# Recognition of Acidianus UreE by a minibinder

A phenylalanine projects from a helix of Acidianus UreE, a urease accessory protein, and meets two helices of a 65-residue minibinder. All structures and binding effects described here are computed, and none is measured.

Target sequence: MRVTKKDNEEGRSVDGIIDVGWECLDSGKCRVKVMEEVLFIDVKDLRDGDIVIAEDGRRFRVRLKEEEVISLPIRDELSFTLGYIIGNFHSRVMIKERKVYAMAVPTLMERLSEFNAQKVKTKFMPNIELPIPYSVVLDFGQR

Starting binder: EEIFLTREDYPDFQGFYLGLKVYKEKGEDDEEVKEIIRDFLKNHPKVVEVLKQTPLWEEVEEILR

Folding the sequences together gives this model.
Amino acid sequence: MRVTKKDNEEGRSVDGIIDVGWECLDSGKCRVKVMEEVLFIDVKDLRDGDIVIAEDGRRFRVRLKEEEVISLPIRDELSFTLGYIIGNFHSRVMIKERKVYAMAVPTLMERLSEFNAQKVKTKFMPNIELPIPYSVVLDFGQR
Amino acid sequence: EEIFLTREDYPDFQGFYLGLKVYKEKGEDDEEVKEIIRDFLKNHPKVVEVLKQTPLWEEVEEILR
């Protein structure tokens, strides 16, 4: 079952809730299993709380899952160094309310052990986009 | 006109960019951290060359004033 449209009118009733990971909202494309049914989402600019319409006319509310992530307080003298370490690992981050959140990858956890990192379960939506002058020069790795 | 980062330089650019964003989220000037940032830029001329080709360089200059 394909889901390709957002509902421009907010109705009070929906036929169900689709719990999605952050990657689904980031790309607008994902496959989700709901009550033994597989839904194929392909929606531009999909956000937490959006109502989407399936091909059969059913309305679903999209809900961002809570994920286990690393939460780190931003400390005075360590602020740049903290960001540098995380960014050097190519990790996606959410910066919010003087904290940095990143996915709980084991090697990153080890490097950040001295920064008072805490595992927390929260809605994680990366909100930092790297400005790339020309994307064509960064896309293939070593050649 | 085109700006190139090698595979070896890309992690340093990403690290710098995120480091800068985390520093700015703090919201307070910190001369010790600014010096760390200046030292980074001094030791990574390829990152500086790329930054100067983007609007980000003006932001860097403002932060380091």

Binder F16, I36, I37 and F40 surround that phenylalanine, target F80. Throughout, residues numbered above 65 belong to the target and the rest to the binder. Each trial modifies the baseline, the best design so far.

## Trial 1: E to D at position 1, L to S at 5, F to L at 16

E1 has no steady target contact, L5 grazes V137 and L138, and F16 rests on F80. The variant's affinity is predicted to sink below the baseline. L16 still meets F80, but S5 is disengaged and P11 loses its backbone hydrogen bond to N88. Reduced nonpolar coverage may contribute.

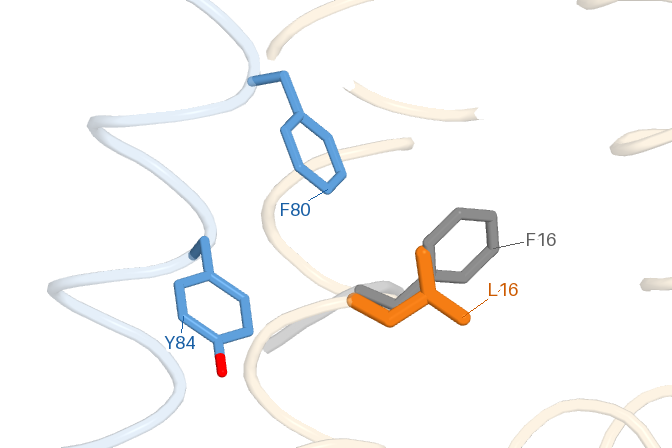
F to L at position 16 beside F80 and Y84, with the old side chain gray, the new orange and target residues blue. Each close-up shows one of several predicted models, with close polar atoms joined by dashes; the discussion ignores those that don't recur across predictions.

## Trial 2: Q to L at position 14, F to Q at 16, L to Q at 18, K to A at 24

Q14 hydrogen-bonds to H90, F16 touches F80, and L18 covers G83, I86, G87, V93 and I128; K24 is free. The prediction is sharply reduced binding. No reliable pose emerges, so contacts cannot identify the cause.

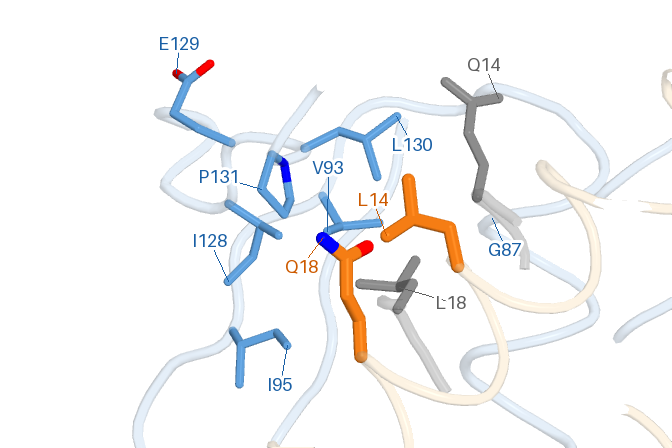
L to Q at position 18 and Q to L at 14, overlaid on the earlier pose near G87, V93 and L130.

## Trial 3: R to I at position 7, Y to R at 10, Q to L at 14

R7 is free, Y10 brushes H90, L130 and I132, and Q14 bonds to H90. The computed change in binding is a decrease. R10 reaches P133, while L14 touches H90 and P131. Leucine's side chain cannot hydrogen-bond, a plausible cost.

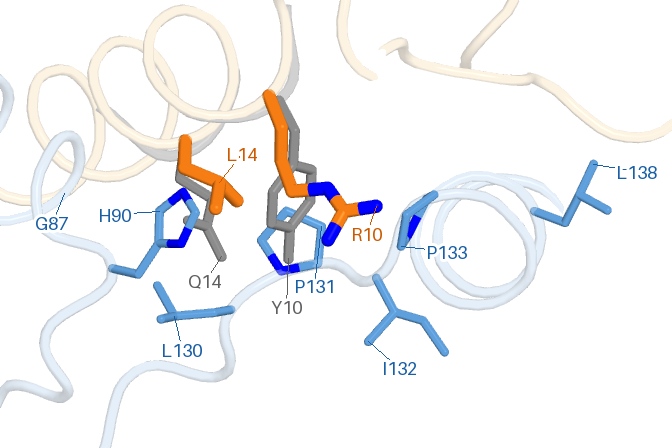
Y to R at position 10 and Q to L at 14, near H90, P131 and P133.

## Trial 4: F to Y at position 16, L to N at 18, Y to D at 23

F16 meets F80, L18 covers the G83 patch, and Y23 skims S79 and F80. Predicted affinity falls far below the baseline. The pose is uncertain, though added polarity along this largely nonpolar face may be responsible.

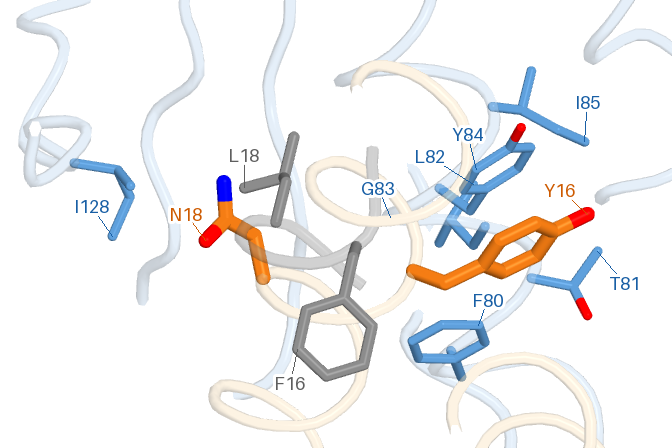
L to N at position 18 and F to Y at 16, overlaid on the earlier pose near F80, G83 and Y84.

## Trial 5: F to Q at position 4, L to S at 20, F to L at 40

F4 lacks a steady partner, L20 grazes F80, and F40 touches F80 and Y84. These substitutions are expected to reduce binding greatly. Their contacts hardly change, leaving the result unexplained; the binder's own packing may suffer.

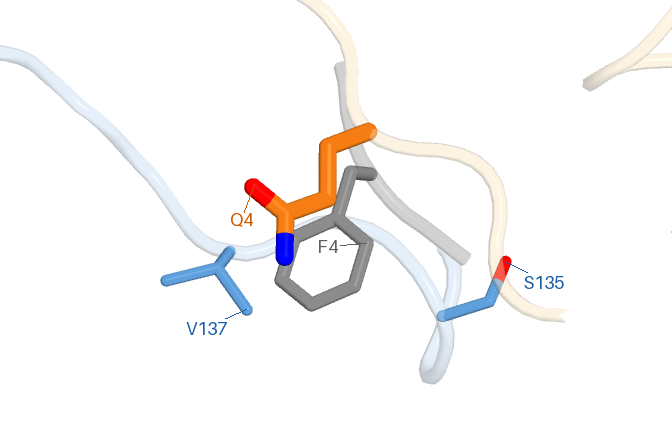
F to Q at position 4, near S135 and V137.

## Trial 6: L to F at position 5, Y to M at 23, V to F at 33

L5 brushes V137 and L138, Y23 skims S79 and F80, and V33 meets E77. Modelled binding shows a large decrease. The binder cannot be placed reliably, so crowding by the new rings is only a guess.

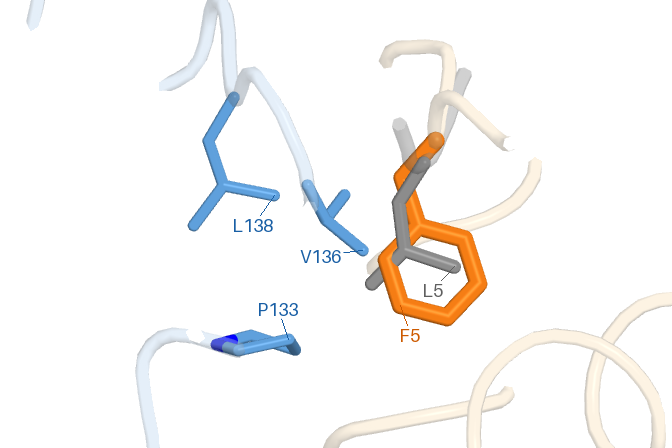
L to F at position 5, near P133, V136 and L138.

## Trial 7: L to V at position 5, Y to H at 23, I to M at 37

L5 and Y23 touch the target lightly, while I37 rests on F80. Affinity is predicted to drop below the baseline. V5 meets V136, H23 hydrogen-bonds to S79 and M37 retains F80, none of which explains the decline.

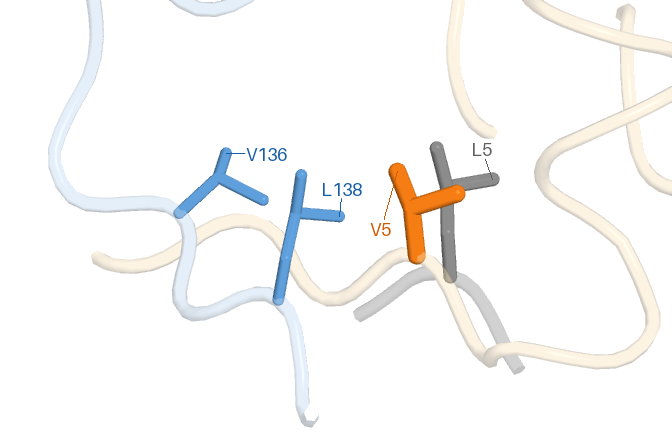
L to V at position 5, near V136 and L138.

## Trial 8: R to H at position 7, K to N at 26, E to W at 28

R7 is free, K26 lies against D76 and bonds through its backbone to R98, and E28 sits near the like-charged D76. The prediction is weaker binding. N26 hydrogen-bonds to D76 and R98, while H7 and W28 find no partner. Losing the positive charge beside D76 may go uncompensated here.

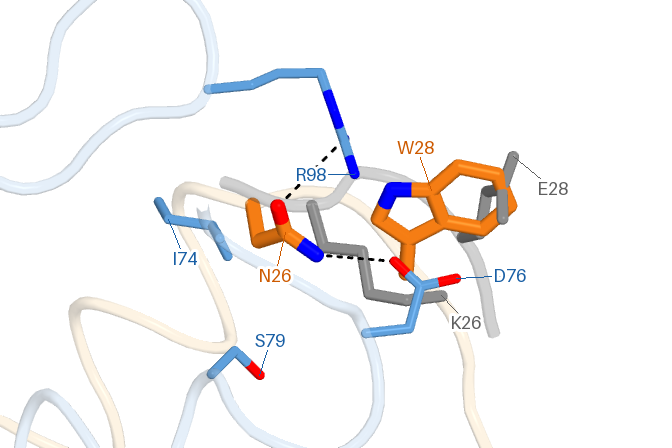
K to N at position 26 and E to W at 28, near D76 and R98.

## Trial 9: L to Q at position 18, E to A at 25, D to S at 30

L18 covers the G83 patch, E25 touches I74, I95 and the R98 backbone, and D30 grazes D76 and E77. Computed binding increases, and all three substitutions are carried forward.

Q18 hydrogen-bonds to the S91 backbone while touching V93 and L130; A25 keeps I95, and S30 is free. The amide may help by satisfying a backbone group amid nonpolar neighbors. Q18 also appears in trial 2, so its context evidently matters.

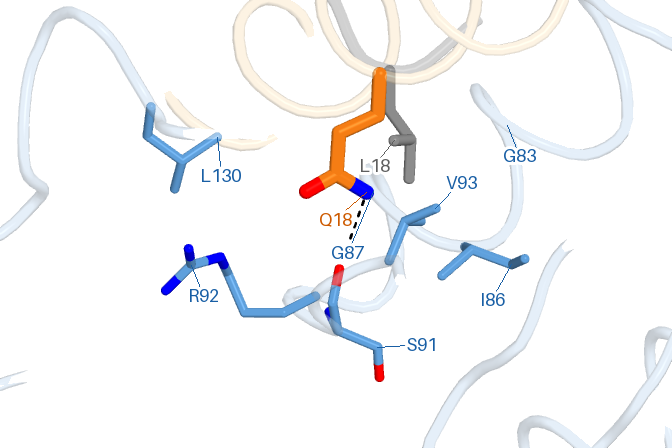
L to Q at position 18, near S91, V93 and L130.

## Trial 10: F to Y at position 13, K to A at 26, I to F at 36

F13 rests on P131 and I132, K26 forms a salt bridge with D76, and I36 touches F80. Predicted affinity rises above the baseline, and the variant replaces it.

Y13 hydrogen-bonds to the P131 backbone, F36 spans F80 and Y84, and I3 pairs backbone to backbone with S135 and V137. Together these gains seem to outweigh the lost salt bridge.

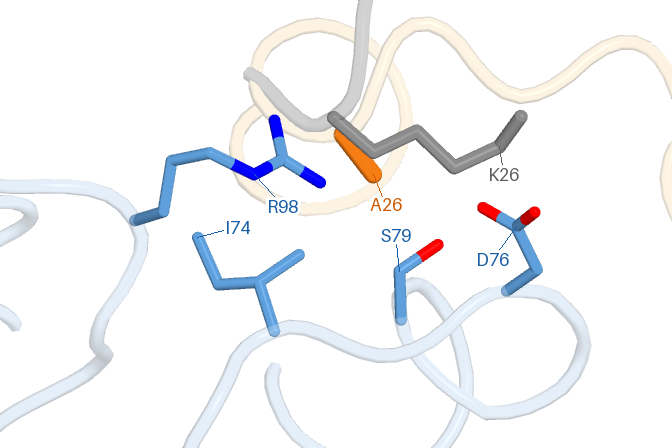
K to A at position 26, near I74, D76, S79 and R98.

## Trial 11: E to I at position 1, R to Y at 7, F to M at 16

E1 grazes S135, R7 now hydrogen-bonds to the F140 backbone, and F16 meets F80. The combination is expected to reduce binding. M16 retains F80, but Y7 only brushes V137 and I3 loses its backbone bonds, suggesting loosened strand pairing.

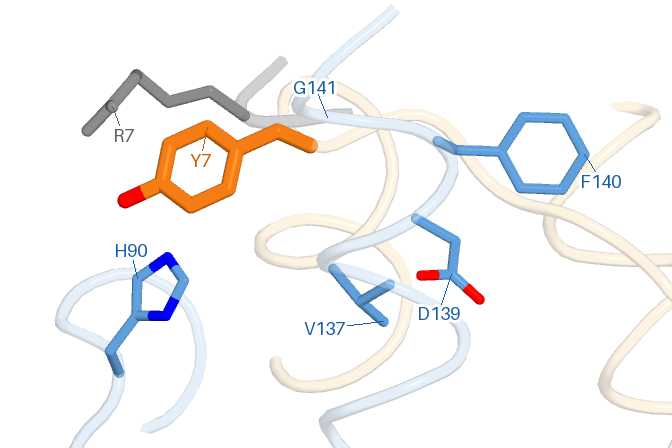
R to Y at position 7, near V137 and F140.

## Trial 12: Q to P at position 14, L to I at 20, E to V at 28

Q14 touches G87, H90 and L130 and bonds to the S91 backbone; L20 meets F80, and E28 bonds to S79. The modelled change is a large decrease in binding. P14 keeps only H90, and V28 loses the S79 bond. Proline, lacking a backbone NH, may also distort the helix.

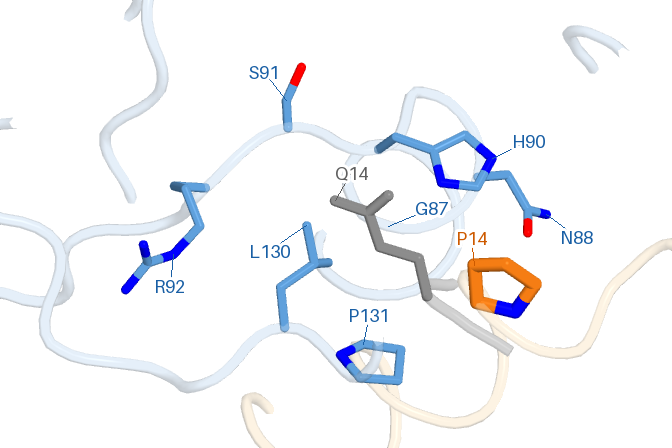
Q to P at position 14, near G87, H90 and S91.

## Trial 13: Y to F at positions 17 and 23, Q to L at 53

Y17 lies along E129, L130 and P131, Y23 meets F80, and Q53 touches P133 and hydrogen-bonds to S135. Predicted affinity falls below the baseline. All three keep their packing, but the S135 bond disappears, so the deleted polar groups may matter.

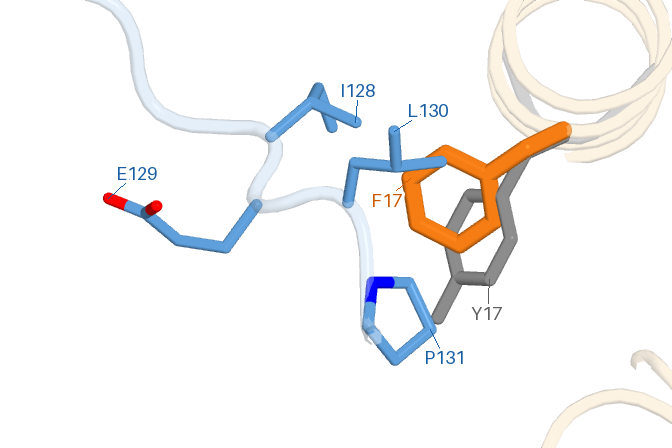
Y to F at position 17, near I128, E129, L130 and P131.

## Trial 14: R to H at position 7, P to A at 11, Q to K at 14, L to V at 20

R7 bonds to F140, P11 to N88 and Q14 to S91, while L20 touches F80. The prediction is enhanced binding, and all four substitutions enter the baseline.

K14 hydrogen-bonds to H90 while lying against G87 and L130. A11 preserves the backbone bond to N88, H7 rests on F140, and V20 merely grazes F80. Lysine's nonpolar stem and polar tip may suit this site, although no substitution is isolated.

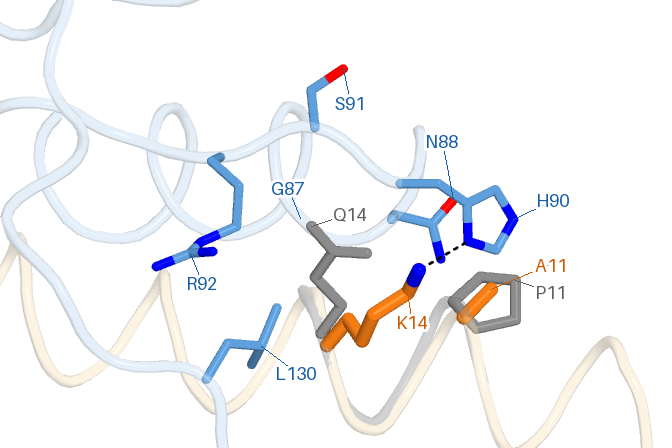
Q to K at position 14 and P to A at 11, near N88, H90 and L130.

## Trial 15: A to P at position 11, Q to L at 18, F to I at 36

These substitutions restore starting residues where A11 meets N88, Q18 bonds to S91 and F36 touches F80. Computed binding decreases. P11 and I36 keep those contacts, whereas L18 cannot bond to S91, a possible cause.

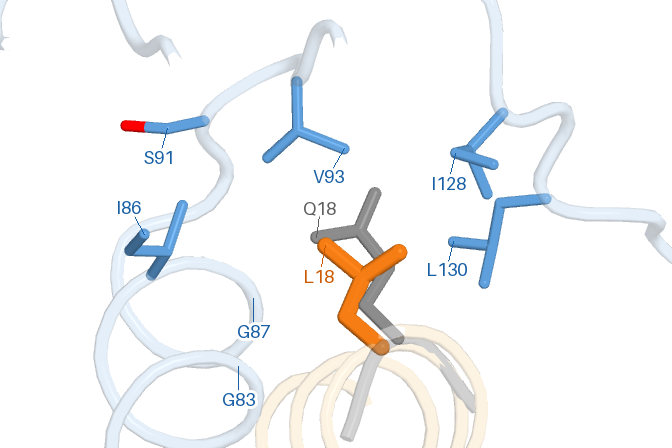
Q to L at position 18, near G83, S91 and V93.

## Trial 16: L to V at position 5, F to L at 16, Q to A at 18, A to L at 26

L5 pairs with V137 and D139, F16 spans F80 and Y84, Q18 bonds to S91, and A26 skims I74, S79 and R98. Predicted affinity stays about level with the baseline, which is retained. V5 preserves the pairing, L16 loses Y84, and A18 touches only G83. L26 fits against I74, S79, I95 and R98, perhaps offsetting those losses.

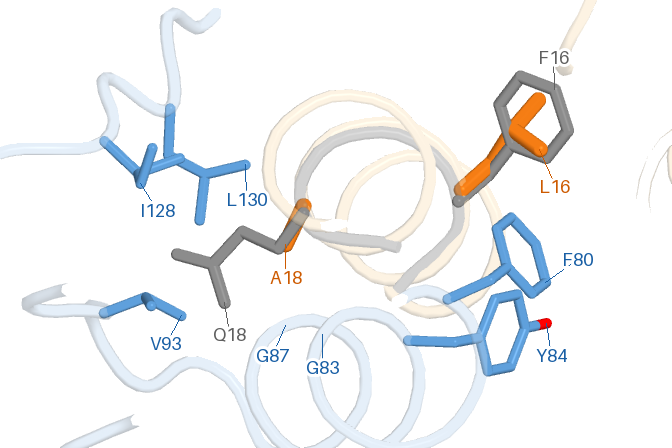
Q to A at position 18 and F to L at 16, near F80, G83 and Y84.

## What the target asks of a binder

The best design comes from trial 14 and includes the substitutions of trials 9 and 10. It is predicted to bind far better than the start, with a confidently modelled interface.

Final binder: EEIFLTHEDYADYKGFYQGVKVYKAAGEDSEEVKEFIRDFLKNHPKVVEVLKQTPLWEEVEEILR

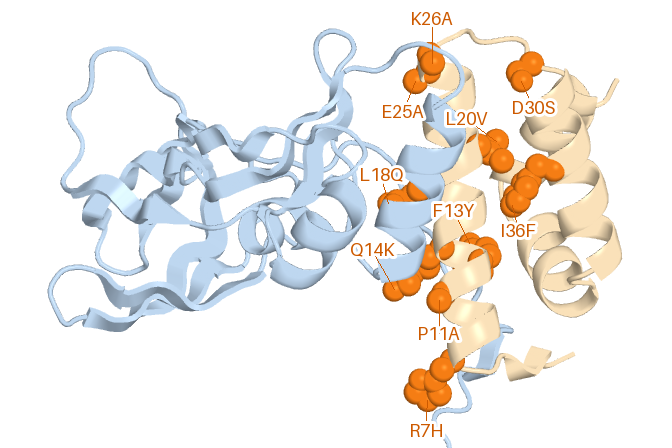
The final complex, with target pale blue, binder pale orange and side chains that differ from the start as orange spheres.

The predictions favor nonpolar coverage of target F80 and Y84, supplied by aromatic rings at binder positions 16, 23, 36 and 40, with V33 and I37 alongside. They also favor side chains that combine bulk with hydrogen bonding: Y13 to the P131 backbone, K14 to H90, Y17 to E129, Q18 to the S91 backbone and Q53 to S135. At positions 3 and 5, aliphatic residues pair their backbones with target S135, V137 and D139.

The predictions disfavor combinations that put proline or leucine at position 14, loosen the strand pairing, or strip nonpolar bulk from positions 4, 20 and 40. Because every trial changes several residues, each individual preference remains an inference.